Scientist: The target is a PEGA domain-containing protein from Halomonas aquamarina: MSMSTKHFLFYDADGRITAQFSAPSARYARRQGQRYALASGHESAATHYVDVATRQVRAKRTLDIDQHVEGMTITLDGIPAGVTVATNGQQAVTDGTPLVVTYDLPGTYEIRLSGHIEYLDRVEEVTVDDA

The starting design is a 91-residue minibinder: MREYQYTKEGTFTARKGDTAAIQAELRRVAYQAADKFLDELVAKGIIREESRREVFDKMDPALEFRELPSLTDYANYLLTVTVYVLLPEGQ

Predicted starting complex, target first:
């Protein structure tokens, strides 16, 4: 039984990678009737997506975030719409405007950013103080 | 010539991004699926027992996996292994 050297990705209508497979040819993908793209074999849904217009596999980008802390409030600018933000037991989805978070107590908090097709997940650390 | 296929589904846990571990598990399942497929082909009279090695050598696998959401360094994966073989009728 010969093991394949070709790698492929299945993806959804938005370009999110839904599965990976290795096979001798695209025959498996054509029989499944799913969107597929040729790949190098090191890609994952966490690190890559498919540009649906070109069917090209692309690496996710790093978010370019401007952080400003004033007292107990942090403002994060540069976050595209559609990012899930989680901090201090609360969660929201961004709309493309600056994200403003006010904490009740001084301390160091994590802000987790995830779920966007084109951007890597990211964890920000912020320290706020009532001074 | 007639194409026969066999599909085996399963799950496994691996460290995210550990390509070697993921591929090793897919290959292990592929060999199990091929062996089970040969048993079925013999039982149905499609091949004879003495033909197992020859038929095994003609098999082509498709090794699919999908990572499930995970908050840790480890993830559960769904695997699907499909094995194809082309055989003459009445072999």
């Amino acid at each position: 039984m010969s093991m394949s050297t070709k790698h492929f990705l299945f993806y959804d209508a938005d370009g999110r990678i839904t599965a990976q497979f290795s096979a001798p040819s695209a025959r498996y993908a054509r029989r499944q009737g799913q969107r597929y793209a040729l790949a190098s074999g090191h890609e994952s849904a966490a690190t890559h997506y498919v540009d649906v217009a070109t069917r090209q596999v692309r690496a996710k980008r790093t978010l370019d975030i401007d952080q400003h802390v004033e007292g107990m409030t942090i403002t994060l600018d540069g976050i595209p719409a559609g990012v899930t933000v989680a901090t201090n037991g609360q969660q929201a989805v961004t709309d493309g405007t600056p994200l403003v978070v006010t904490y009740d107590l001084p301390g160091t908090y994590e802000i987790r950013l995830s779920g966007h097709i084109e951007y890597l997940d990211r964890v920000e650390e912020v320290t706020v103080d009532d001074a | 010539m007639r194409e026969y296929q066999y599909t085996k589904e399963g799950t496994f846990t691996a460290r995210k991004g550990d390509t070697a571990a993921i591929q090793a598990e897919l290959r292990r399942v592929a060999y199990q699926a091929a062996d089970k497929f040969l048993d079925e082909l013999v039982a149905k009279g499609i091949i004879r027992e003495e033909s197992r090695r020859e038929v095994f050598d003609k098999m082509d696998p498709a090794l699919e996996f999908r990572e499930l959401p995970s908050l840790t360094d480890y993830a559960n994966y769904l695997l699907t292994v499909t094995v194809y073989v082309l055989l003459p009728e009445g072999q």

How does it sit?

Colleague: All the structures and binding effects here come from computation, not measurement. The binder's second strand pairs with a target strand, with backbone hydrogen bonds from binder L63 and F65 to target S22 and Q20. Binder Y31, A34, F56, M59 and P61 gather around the target's M1. At the target's helix, binder Y84 rests against Y28, and binder E3 forms salt bridges with R27 and R31.

Scientist: Each step changes the best design so far, the incumbent. Is predicted binding tighter or looser after D60F?

Colleague: Tighter, so it becomes the incumbent. On the second strand, aspartate meets only target P24, while phenylalanine reaches both P24 and Y28. A ring plausibly suits that largely nonpolar patch better than a charge. Binder A62 also shifts from target Y28 to F21, and binder E3 loses its bridge to target R27.

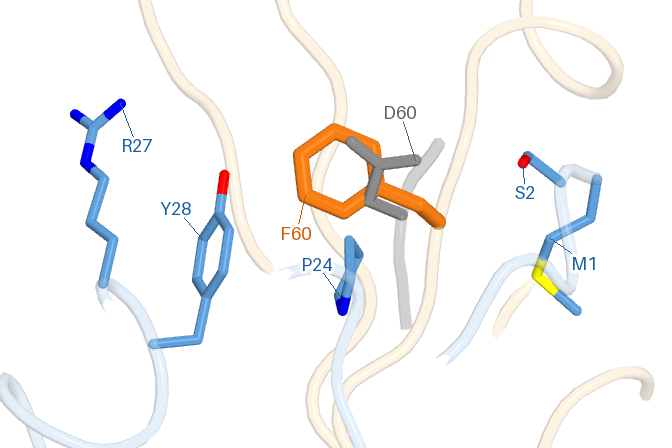
D60F, with the old side chain gray, the new one orange, and target residues including P24 and Y28 blue. Here and below, any dashes link polar atoms that lie close in one sampled model; the description keeps to bonds found in a majority of the models.

Scientist: Is the E64Q variant a stronger or weaker binder than the incumbent?

Colleague: Neither, it is predicted about on par, so E64 stays. Both side chains reach from the second strand to target F10, A19 and F21, suggesting the charge is dispensable.

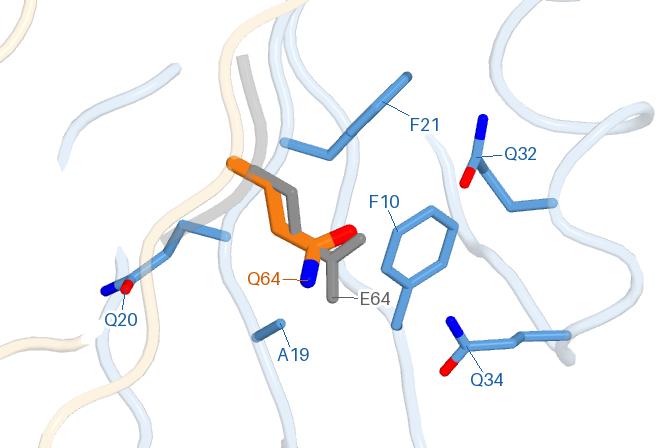
E64Q beside target F10, A19 and F21.

Scientist: Is E64L predicted to be the better binder?

Colleague: No, predicted comparable, and it isn't kept. Leucine holds target F10 and F21 but loses A19. A more hydrophobic side chain brings no evident benefit here.

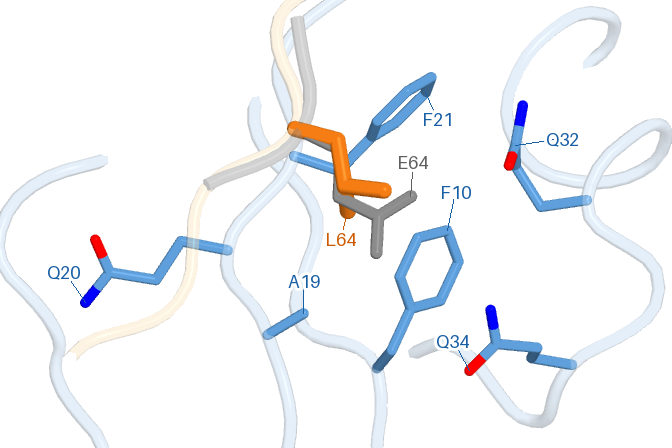
E64L with target F10, A19 and F21.

Scientist: Is the binder worse after Y84Q?

Colleague: Yes, it is predicted to bind far worse, so Y84 stays. The third-strand tyrosine lies against target Y28, whereas glutamine only grazes target R31. Binder F60 loses Y28 too, so the binder's aromatic rings may support each other there.

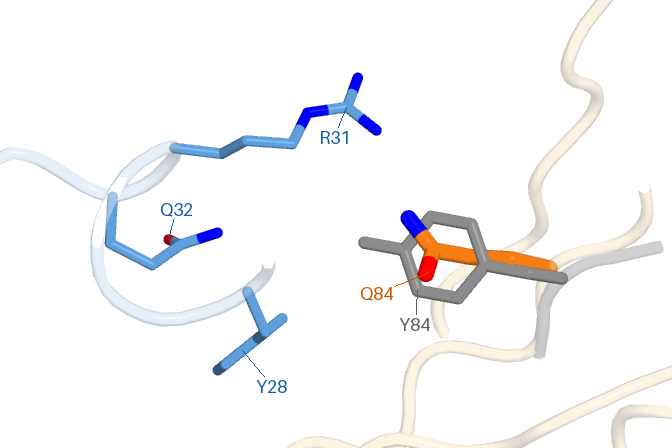
Y84Q near target Y28, R31 and Q32.

Scientist: Tighter or looser with E3K and V83F together?

Colleague: Much looser in the prediction, and both are dropped. On the first strand, lysine replaces the salt bridge to target R31 with a nearby like charge. On the third, phenylalanine presses against target M1, which valine only brushes, but binder A34 and M59 lose M1. Repulsion, crowding or both could be responsible.

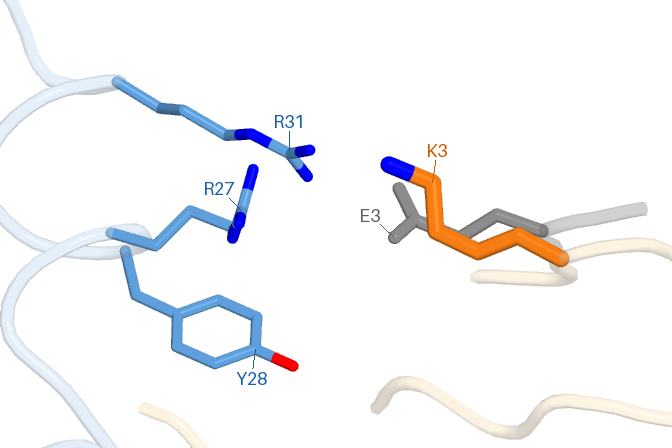
E3K near target R27, Y28 and R31.

Scientist: Does A62S make a stronger or weaker binder?

Colleague: Neither, the prediction is about level, so alanine remains. Serine keeps this strand position's contact with target F21 and adds A23. Either small side chain seems to fit.

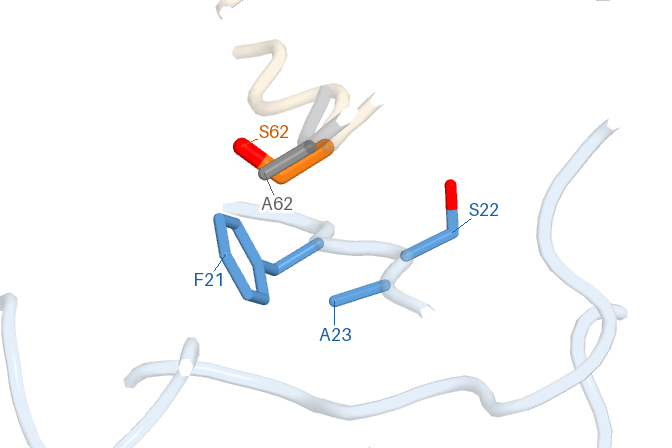
A62S beside target F21, S22 and A23.

Scientist: Is the variant with T19L and F65Y predicted to be better?

Colleague: Yes, predicted better, and both mutations enter the incumbent. In the binder's first helix, T19 has no lasting target contact, while leucine just brushes target G41 and H42. Tyrosine keeps phenylalanine's backbone bond and packing with target Q20, and binder V83 settles against target M1. These modest changes don't clearly explain the gain, and neither mutation can take the credit alone.

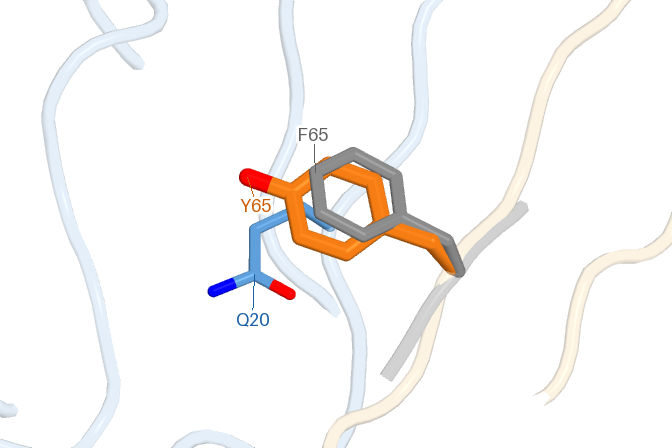
F65Y beside target Q20.

Scientist: Is binding worse after P61L and L63Y?

Colleague: Yes, predicted worse, so neither is kept. Both lie on the second strand. Leucine at 61 retains target M1 and M3 but loses proline's backbone hydrogen bond to target S4. Tyrosine at 63 keeps the strand pairing, adds a hydrogen bond to target S22 and lies against S4 and S22, while binder E64 loses target F21. Proline's rigidity may matter, but the pair leaves that unresolved.

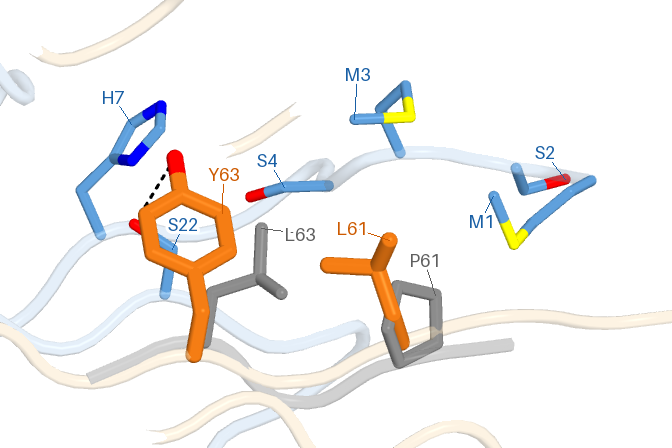
P61L and L63Y with target M1, M3, S4 and S22.

Scientist: Tighter or looser after M59Q?

Colleague: Neither, really, in the prediction, so M59 stays. In this loop, either residue touches target M1 and makes a backbone bond to target S2, which needs no particular side chain.

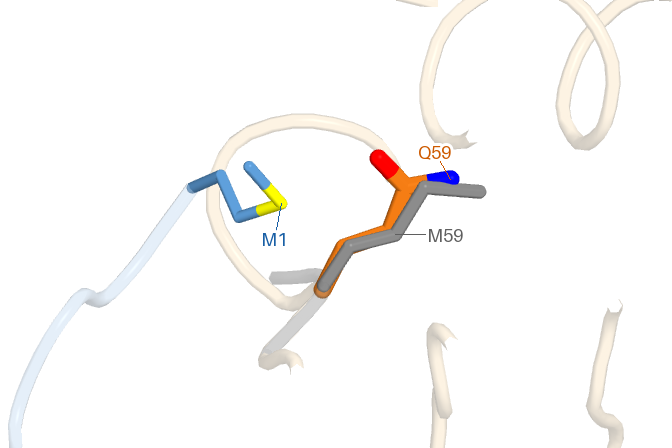
M59Q next to target M1.

Scientist: Is F56H stronger or weaker than the incumbent?

Colleague: It is predicted about on par and isn't adopted. In the second helix, histidine preserves phenylalanine's packing and backbone bond with target M1. A smaller, more polar ring appears sufficient.

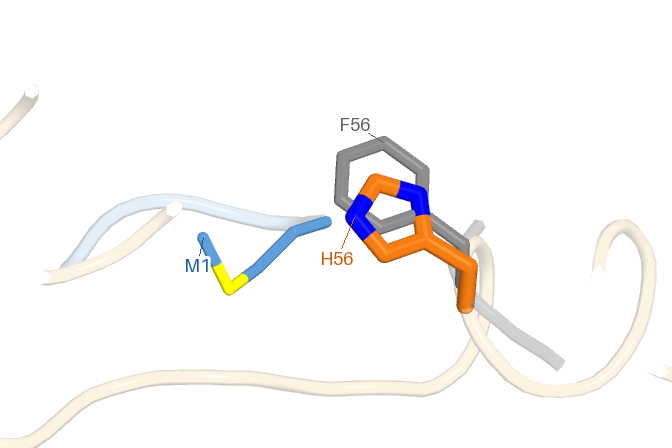
F56H next to target M1.

Scientist: Is L63I predicted to improve binding?

Colleague: No, predicted comparable, so leucine remains. The backbone bond to target S22 persists, as expected for a similar side chain that suits strands. Binder A30 gains target M3 without apparent benefit.

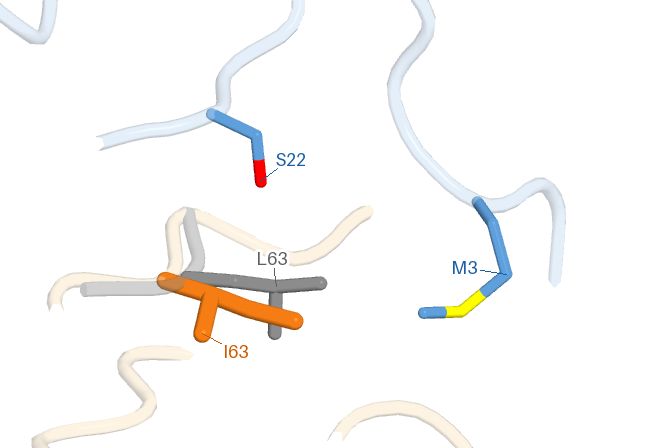
L63I with target M3 and S22.

Scientist: Does E64Q make the present incumbent a worse binder?

Colleague: No, it is again predicted to bind about the same, and E64 stays. Contacts with target F10, A19 and F21 persist, so the charge still looks optional alongside binder L19 and Y65.

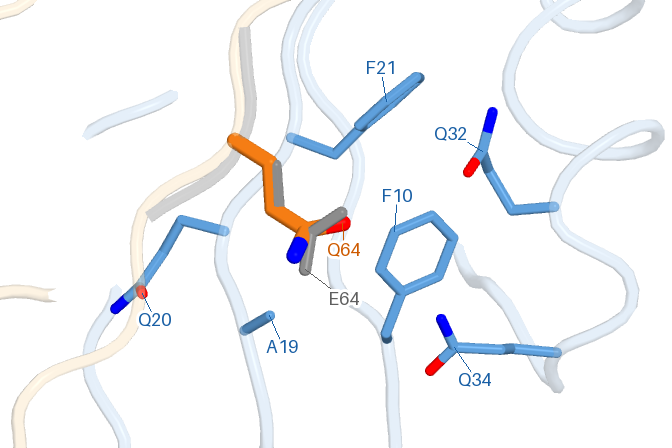
E64Q among target F10, A19 and F21.

Scientist: Tighter or looser with L19Q and F60L?

Colleague: Predicted far looser, and both are discarded. Glutamine at 19 still grazes target G41 but no longer H42. Leucine at 60 keeps target P24 but loses Y28, and binder M59 loses its backbone bond to target S2. Losing the ring is a plausible cause, though L19Q may contribute.

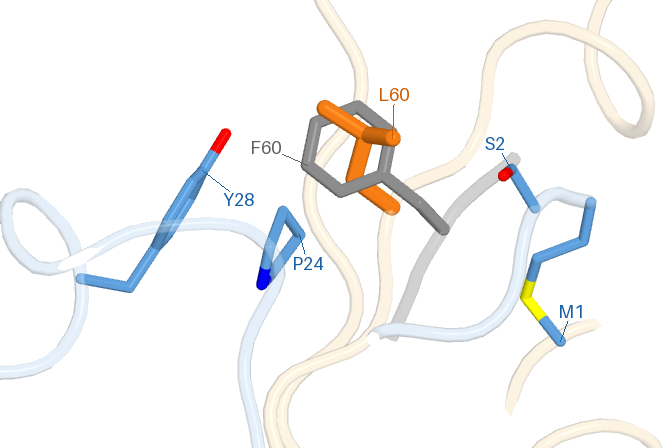
F60L near target P24 and Y28.

Scientist: Is R66A a stronger or weaker binder?

Colleague: Neither, predicted about on par, so R66 remains. At this end of the second strand, arginine touches target T18 and alanine touches target A19 instead. The long, charged side chain seems to add little.

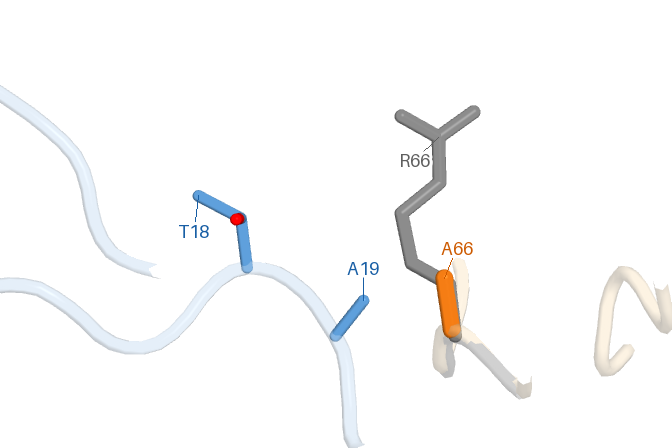
R66A beside target T18 and A19.

Scientist: Is the variant with F60V and Y65R predicted to be better?

Colleague: No, predicted far worse, and it is set aside. It removes the binder's rings that meet target P24 and Y28, and target Q20. The variant has no reliable modelled placement, so its contacts can't explain the loss or apportion blame.

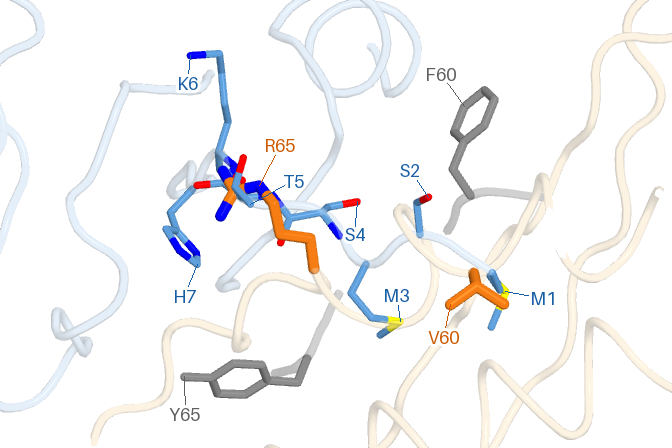
Y65R and F60V laid onto the earlier design's pose, with target residues M1 through H7.

Scientist: Is the binder worse after E3P and F60M?

Colleague: Yes, it is predicted to bind worse, so the incumbent stands. Proline gives up the salt bridge to target R31 and makes no lasting contact. Methionine, like leucine and aspartate at 60, touches target P24 but misses Y28. Either loss could matter.

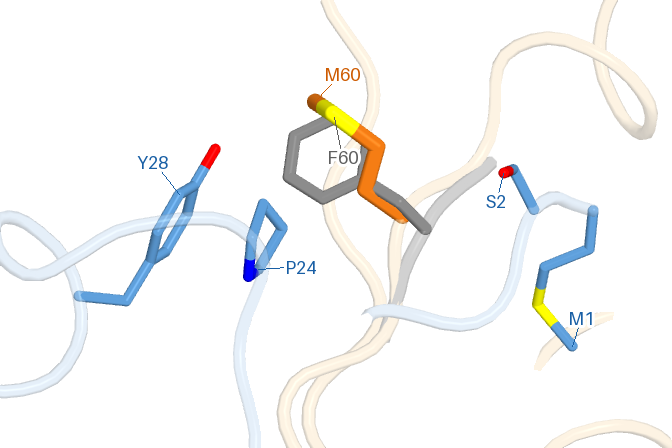
F60M near target P24 and Y28.

Scientist: Tighter or looser after Q5D?

Colleague: Neither, really, as predicted, so Q5 stays. This first-strand glutamine only skims target R31 in the incumbent. The shorter aspartate makes no stable contact despite its complementary charge.

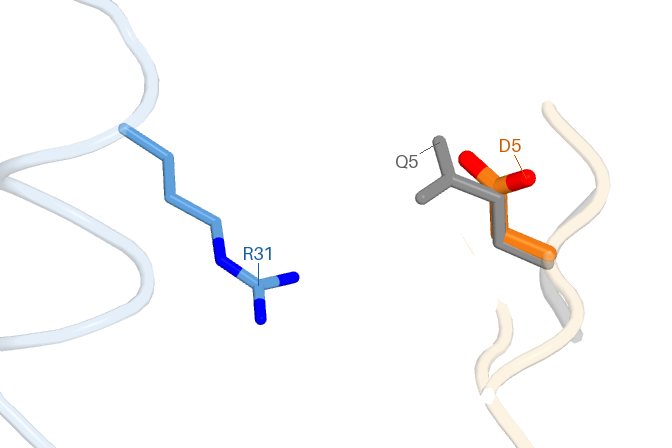
Q5D near target R31.

Scientist: Which design comes out best overall?

Colleague: The one carrying T19L, D60F and F65Y, predicted to bind far better than the start, with a confidently modelled interface: MREYQYTKEGTFTARKGDLAAIQAELRRVAYQAADKFLDELVAKGIIREESRREVFDKMFPALEYRELPSLTDYANYLLTVTVYVLLPEGQ

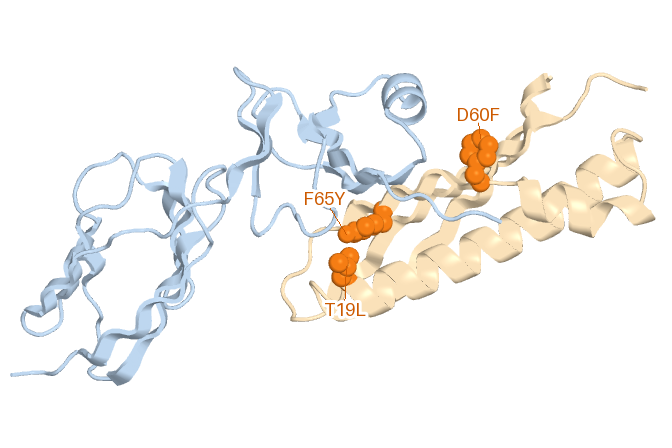
The whole final complex, with the target pale blue, the binder pale orange, and side chains that differ from the start as orange spheres.

Scientist: What does this target want from a binder?

Colleague: The predictions favor a strand paired with target Q20 and S22, and aromatic rings at binder positions 60 and 84 against target Y28, with F60 also covering P24. Those positions have the clearest single-mutation evidence. They favor L19 and Y65 as a pair. Keeping an acid at binder 3 opposite target R31, proline at 61 and valine at 83 by the target's N-terminus also looks prudent, though those positions change only in combinations.

Binder positions 5, 56, 59, 62, 64 and 66 tolerate the single substitutions tried, and 63 accepts isoleucine. The predictions argue against giving up either ring beside target Y28 and, less certainly, against placing a positive charge near target R31 or crowding target M1.